# Substitutions in a minibinder against an SLH domain-containing protein

The target is an SLH domain-containing protein from Bacillales: MKATRKLLAFSTFALLTLSMAQQGFAASAPFTDLQNVAAKDKIMALQQQGILRGVDDHRFMPDATITAAQGIQLIVSAFRLNIDNIRFIKEPKATDYFAKADNDAWYSNVLIIAANNGLDLPADLEPEQIWTKEQFIHQLMLAMETHYDLPMIKIAPRDFADLEQLNPSYQGTIQRALVLGIAKLDDGQKMHPRDAITRQEAAEIIYNALEYVKAHPGPAESTPAK

The starting binder: GELLKRIIDILEPIKAKLLKKIEGYQKKVYETKDKLDANADDPDGEESKKLRKRVAELKAGDAEVFIPFIALEKIINKLSYKYQMLVRRSQ

A model of the two together, with the target as the first chain:
Amino acid sequence: MKATRKLLAFSTFALLTLSMAQQGFAASAPFTDLQNVAAKDKIMALQQQGILRGVDDHRFMPDATITAAQGIQLIVSAFRLNIDNIRFIKEPKATDYFAKADNDAWYSNVLIIAANNGLDLPADLEPEQIWTKEQFIHQLMLAMETHYDLPMIKIAPRDFADLEQLNPSYQGTIQRALVLGIAKLDDGQKMHPRDAITRQEAAEIIYNALEYVKAHPGPAESTPAK
Amino acid sequence: GELLKRIIDILEPIKAKLLKKIEGYQKKVYETKDKLDANADDPDGEESKKLRKRVAELKAGDAEVFIPFIALEKIINKLSYKYQMLVRRSQ
Repeated sequence: MKATRKLLAFSTFALLTLSMAQQGFAASAPFTDLQNVAAKDKIMALQQQGILRGVDDHRFMPDATITAAQGIQLIVSAFRLNIDNIRFIKEPKATDYFAKADNDAWYSNVLIIAANNGLDLPADLEPEQIWTKEQFIHQLMLAMETHYDLPMIKIAPRDFADLEQLNPSYQGTIQRALVLGIAKLDDGQKMHPRDAITRQEAAEIIYNALEYVKAHPGPAESTPAK
Repeated sequence: GELLKRIIDILEPIKAKLLKKIEGYQKKVYETKDKLDANADDPDGEESKKLRKRVAELKAGDAEVFIPFIALEKIINKLSYKYQMLVRRSQ
């Protein structure tokens, strides 16, 4: 049990850290697979800021999907979310919040951070499930709403061609994302809320969120991390 | 802590009721747009004009419910975060 658990945790962690570590070693080299990606400059800016990494030194894999755990990691990294100012009587575990989490997995600390920073992740979250666009944007906007003073929306909800597919519970966060320019509709006026989110889509949305915060600094106490 | 939980427990059903109204408006908008699309060969006709007016009326109703819904959602989210922090400090 103990040795098997260490080997599984090491293998899972090494696989994920290998992807991140390889990108870090060649951070100045451009990715070779972004030539036809509209968000290329945004992806490169996030790489230079250390917010995202490629799958290795030369590939970003812009069309690959992300899991819930990977999406949460990106949100936590982008806003530097932490639990430094929370005193726990006992050390928290990911399974304290998410029954299906693996406390030895690479994502374990990221889930604990997310649960304490305003995200509304379900208790039955499957950390390795593929995330949809609406799931990623919903959780991103909750994190932003918790840590920044975002404006009240006083205009009619934005219509789009596939609004019927949107989870109704995500209406407020999706509309806030559209109004603030954090999420955008495609040329067909669709948001694609049920589609698996791609790495390039997640990166662009994160970039737009960070640019919004830079352009609209709140009071000092609104900053999410010290 | 106890007061924050009581406030949240009062506000959550109100938010849920507003959300159901929004769902109702959006469903009617889609049904009306489907009828409008079925009449695409006569876009300047009386029926198409009536359907477009109906869509505009439904969207106005949606907006009247949406604005207080999103304001209430923001309030509930902030209060829920504060409540979670109070509960976790006591654990």

All structures and outcomes here are computed rather than measured, so they are plausible but untested.

## K59->D + F66->H

What happens with K59->D + F66->H in the binder's second helix? The calculation strongly disfavors the pair. In the starting design, K59 forms a salt bridge with target D159, and F66 rests against target P157, Q171 and Q175. The variant cannot be placed reliably. Charge repulsion and poorer hydrophobic packing are both plausible causes.

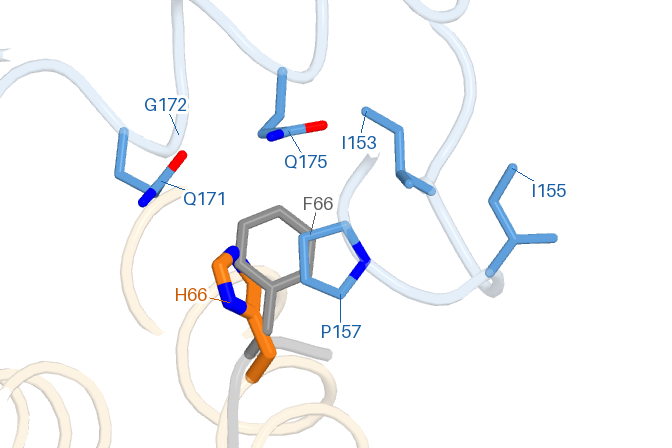
F66->H overlaid on the earlier pose near target P157, Q171 and Q175, with the old side chain gray, the new orange and target residues blue. In every panel, a dashed line is a polar contact in that particular model; only those that persist from model to model count as bonds in the text.

## K78->Q

Does K78->Q, further along that helix, matter? It is disfavored, and the starting design stays. K78 only grazes target E145 and Y148, yet the variant has no dependable placement. Such light contacts explain little, though attraction to nearby acidic residues may contribute.

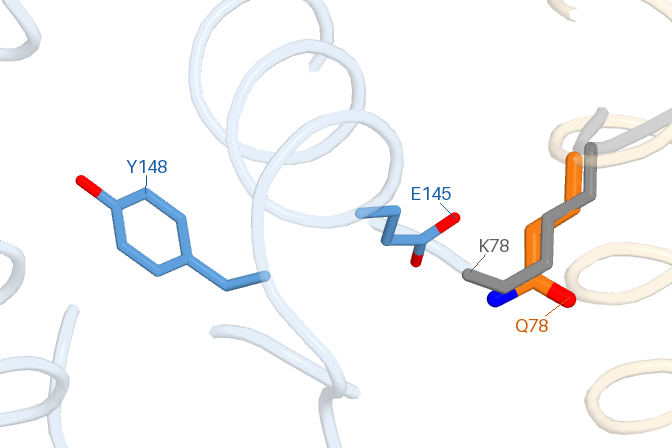
K78->Q beside target E145 and Y148.

## F66->L

How does F66->L fare? Strongly favored by the calculation, it becomes the best design so far. Leucine touches target P157, Q171 and Q175, just as phenylalanine does. Elsewhere, binder Q26 and K33 gain hydrogen bonds to the target backbone at L166 and A161, while binder A63 and I67 lose some packing. A smaller side chain that remains hydrophobic may let the first helix settle closer.

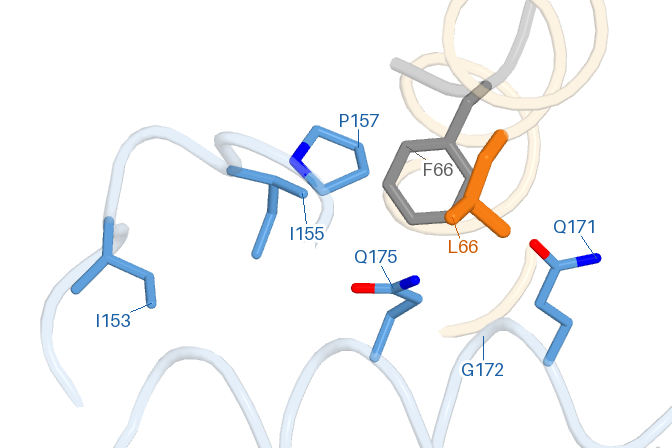
F66->L among target P157, Q171 and Q175.

## K74->Y + R88->L

What if the second helix gives up two positive charges through K74->Y + R88->L? The calculation favors this variant, and both substitutions carry forward. K74 lies against target R176, a like charge; Y74 contacts target E145, L150 and M152 and hydrogen-bonds to the L150 backbone. L88 trades arginine's contacts with target Y97 and N116 for hydrophobic I86. The new packing may outweigh the loss of binder E73's salt bridge to target R176, but neither substitution can be credited alone.

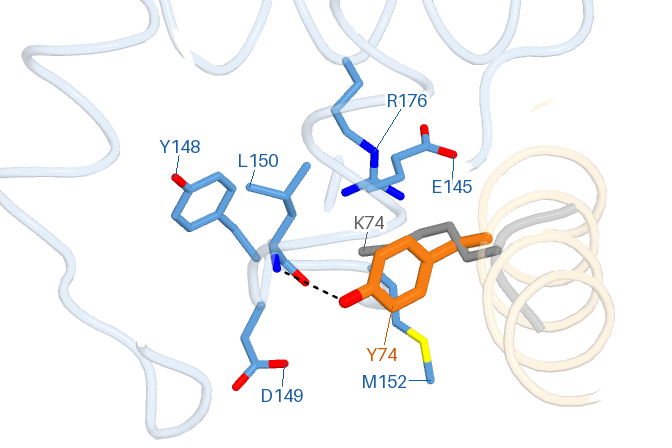
K74->Y near target E145, L150, M152 and R176.

## K59->Y + E73->Y

And two more tyrosines, K59->Y + E73->Y? These are strongly disfavored, with no trustworthy placement. Replacing E73 removes a negative charge near target E145, but replacing K59 sacrifices a side chain that pairs with target D159 and hydrogen-bonds to the F160 backbone. That loss is a likely cause, though it is not isolated.

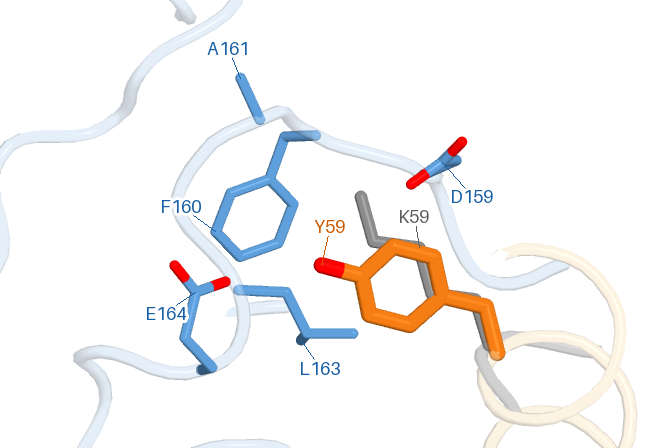
K59->Y overlaid on the earlier pose near target D159, F160 and L163.

## V29->I + E73->D

What comes of the conservative pair V29->I + E73->D? It is favored and becomes the best design so far. In the first helix, I29 touches target E164 as valine does. In the second, E73 sits near the like-charged target E145, whereas D73 meets target G172 and forms a salt bridge with R176. The shorter acid seems better positioned, although I29 may also contribute.

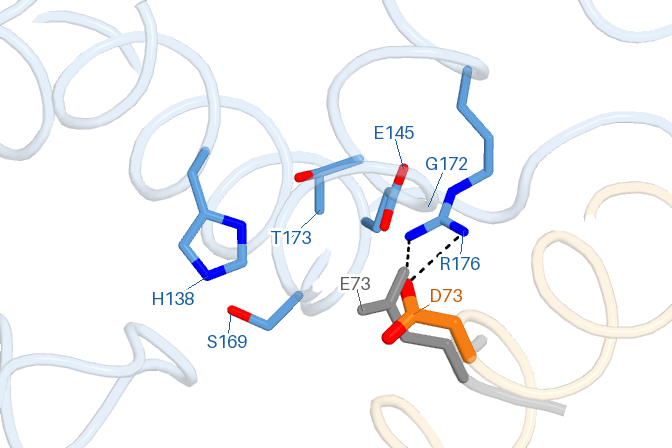
E73->D near target E145, G172 and R176.

## L19->Q + A38->D

How does the first helix take L19->Q + A38->D? The calculation is essentially indifferent, and neither is kept. Glutamine preserves leucine's contacts with target P168 and S169, suggesting that a polar side chain of similar reach can serve. Position 38 has no lasting target contact either way.

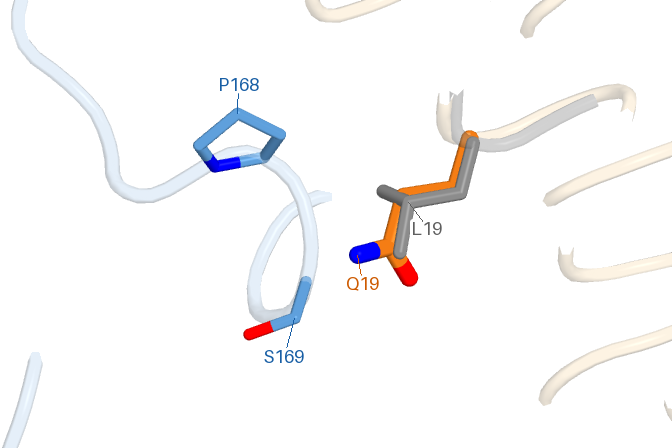
L19->Q beside target P168 and S169.

## L19->S + Y74->R

What about L19->S + Y74->R? This variant is disfavored. The short serine loses target S169 and only brushes P168. R74 gains a salt bridge with target E145, but gives up the hydrogen bond to L150 and brings positive charge near R176. Either substitution could be responsible, and a new salt bridge evidently guarantees nothing.

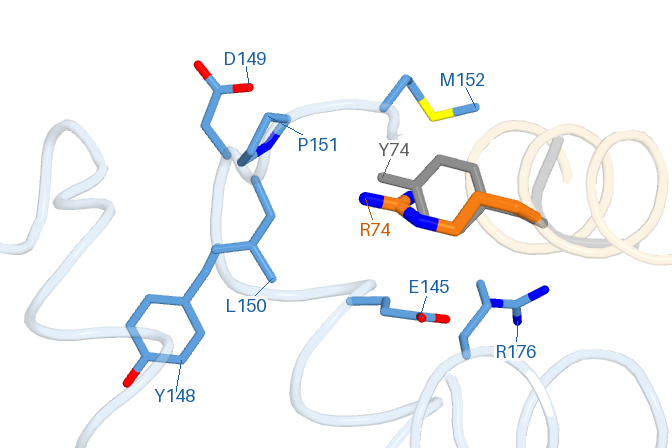
Y74->R among target E145, L150, M152 and R176.

## I70->W + L88->R

Where do the larger side chains of I70->W + L88->R lead? The calculation disfavors them. In the second helix, W70 keeps most of isoleucine's partners, exchanging target I155 for I153 and V179. R88 replaces leucine's faint contacts with a hydrogen bond to target N116. However, binder F69, D73 and Y81 each lose an interaction, so the added bulk may shift the helix.

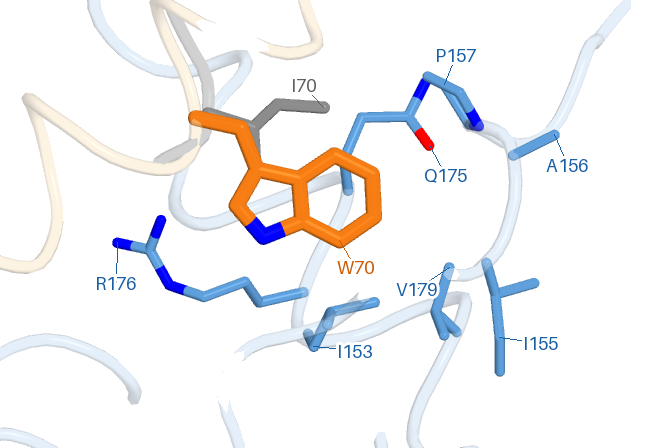
I70->W near target I153, I155, R176 and V179.

## K33->G + K59->N

What follows from replacing a lysine in each helix, K33->G + K59->N? The result is strongly disfavored, and its position on the target is uncertain. The lysines form salt bridges with target E164 and D159 and hydrogen-bond to the backbone of A161 and F160. Neither replacement offers their charge or reach, and glycine may also loosen the helix.

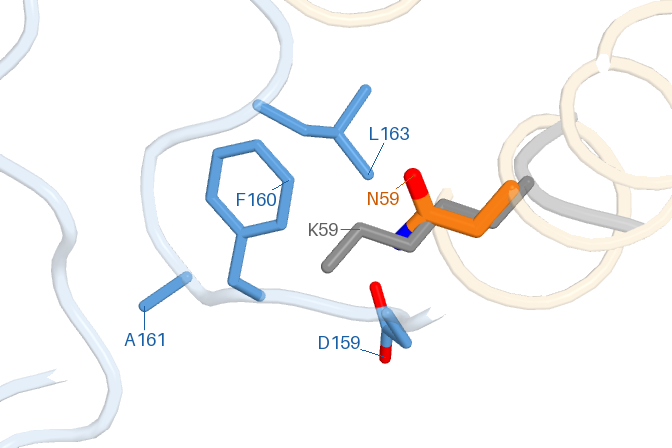
K59->N overlaid on the earlier pose near target D159, F160 and A161.

## E23->Y

Does E23->Y in the first helix change anything? It is neither favored nor disfavored, so E23 stays. Both side chains lean on target P168, and the aromatic ring finds no additional partner.

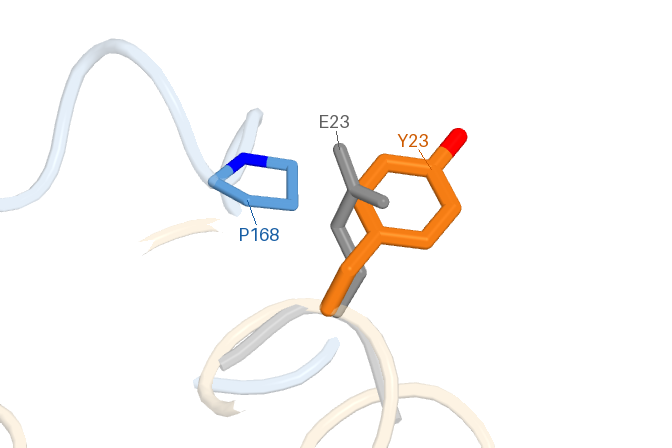
E23->Y beside target P168.

## F69->S + M85->N

How do smaller polar residues, F69->S + M85->N, suit the second helix? They are disfavored by the calculation. F69 covers target Q171 and G172, and M85 meets target I86, while neither replacement holds a steady contact. Binder R89 picks up I86, apparently without making up for the lost packing.

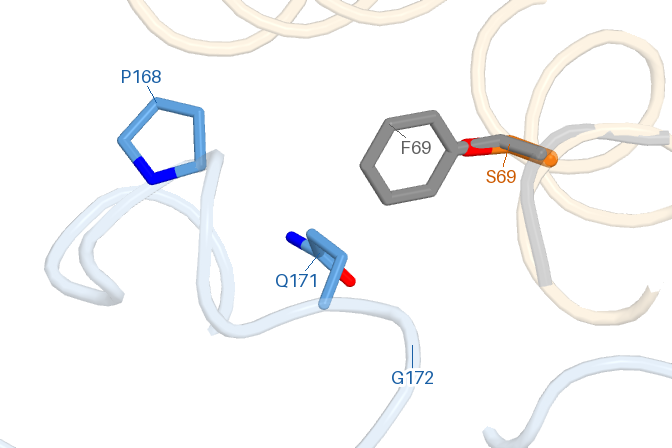
F69->S near target P168, Q171 and G172.

## E23->V + Q84->N

What is the effect of E23->V + Q84->N? The variant comes out about level and is not adopted. Valine still touches target P168. The shorter N84 loses glutamine's hydrogen bond to the backbone of target A115, which suggests that this bond is dispensable.

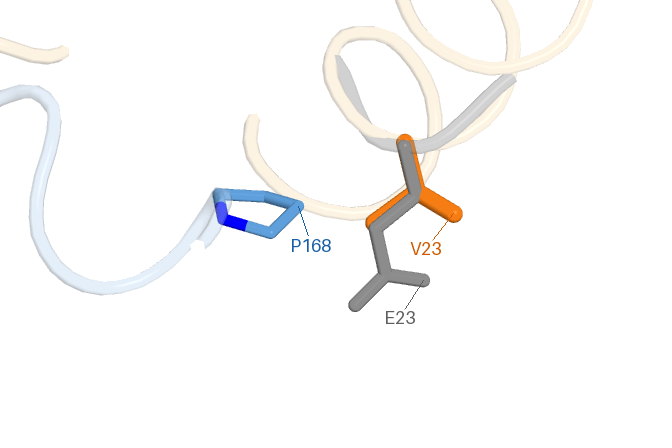
E23->V beside target P168.

## I67->V

Does trimming the second helix with I67->V register? The calculation shows no real preference, and I67 remains. Both residues reach target P157, so the extra carbon seems to add little.

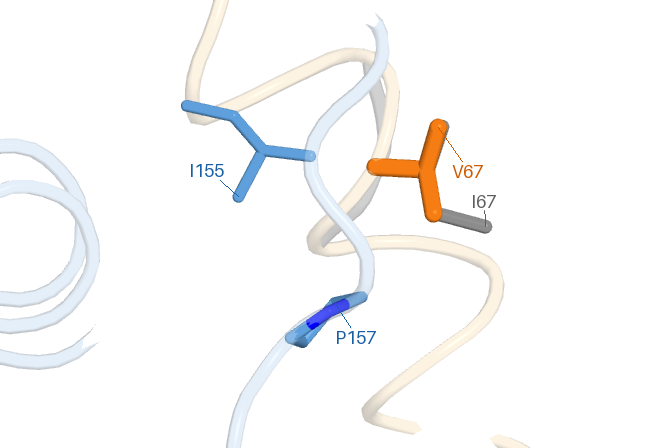
I67->V near target I155 and P157.

## L66->F + D73->L

How does L66->F + D73->L compare with the best design so far? It is strongly disfavored and has no reliable placement. Leucine cannot maintain D73's salt bridge to target R176, and phenylalanine returns bulk beside target P157 and Q171. The earlier single substitution at position 66 implicates phenylalanine, but the share due to L73 is unknown.

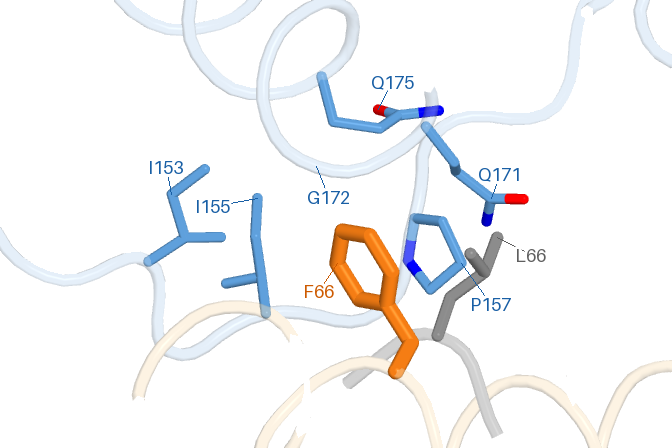
L66->F overlaid on the earlier pose near target P157, Q171 and Q175.

## Y30->R + F69->E

What if two aromatic residues become charged, Y30->R + F69->E? The outcome is about unchanged, and neither carries forward. R30 keeps tyrosine's contact with target E164 and adds a hydrogen bond to its backbone. E69 trades packing against target Q171 and G172 for a hydrogen bond to the G172 backbone. Unlike serine, glutamate still reaches the target, which may explain the tolerance.

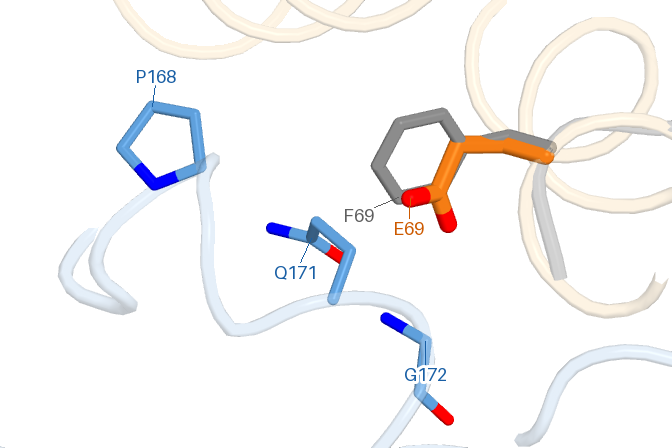
F69->E near target P168, Q171 and G172.

## What the target wants from a binder

The best design overall carries V29->I + F66->L + E73->D + K74->Y + R88->L. The calculation strongly favors it over the start and predicts its interface with confidence.

Its sequence: GELLKRIIDILEPIKAKLLKKIEGYQKKIYETKDKLDANADDPDGEESKKLRKRVAELKAGDAEVLIPFIALDYIINKLSYKYQMLVLRSQ

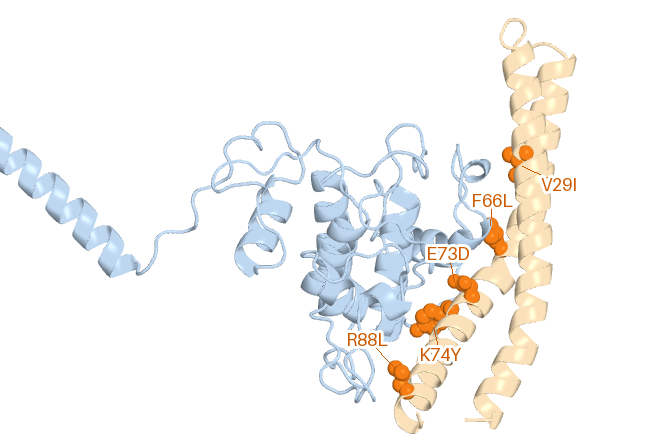
The final complex, with the target pale blue, the binder pale orange and side chains that differ from the start as orange spheres.

The predictions favor long, positive side chains at binder positions 33 and 59, facing target E164 and D159. The clearest single preference is for leucine over phenylalanine at 66, against target P157 and Q171. On the evidence of paired substitutions, they also favor a short acid at 73 for target R176, tyrosine at 74 beside target L150, and isoleucine at 70. Binder positions 19, 69 and 85 appear to need enough length to reach the target, while 23, 30, 38, 67 and 84 tolerate the alternatives tried.

The predictions weigh against variants that remove the binder's lysines at 33, 59 or 78, put bulky rings at 66 or 70, or place positive charge at 74 beside target R176.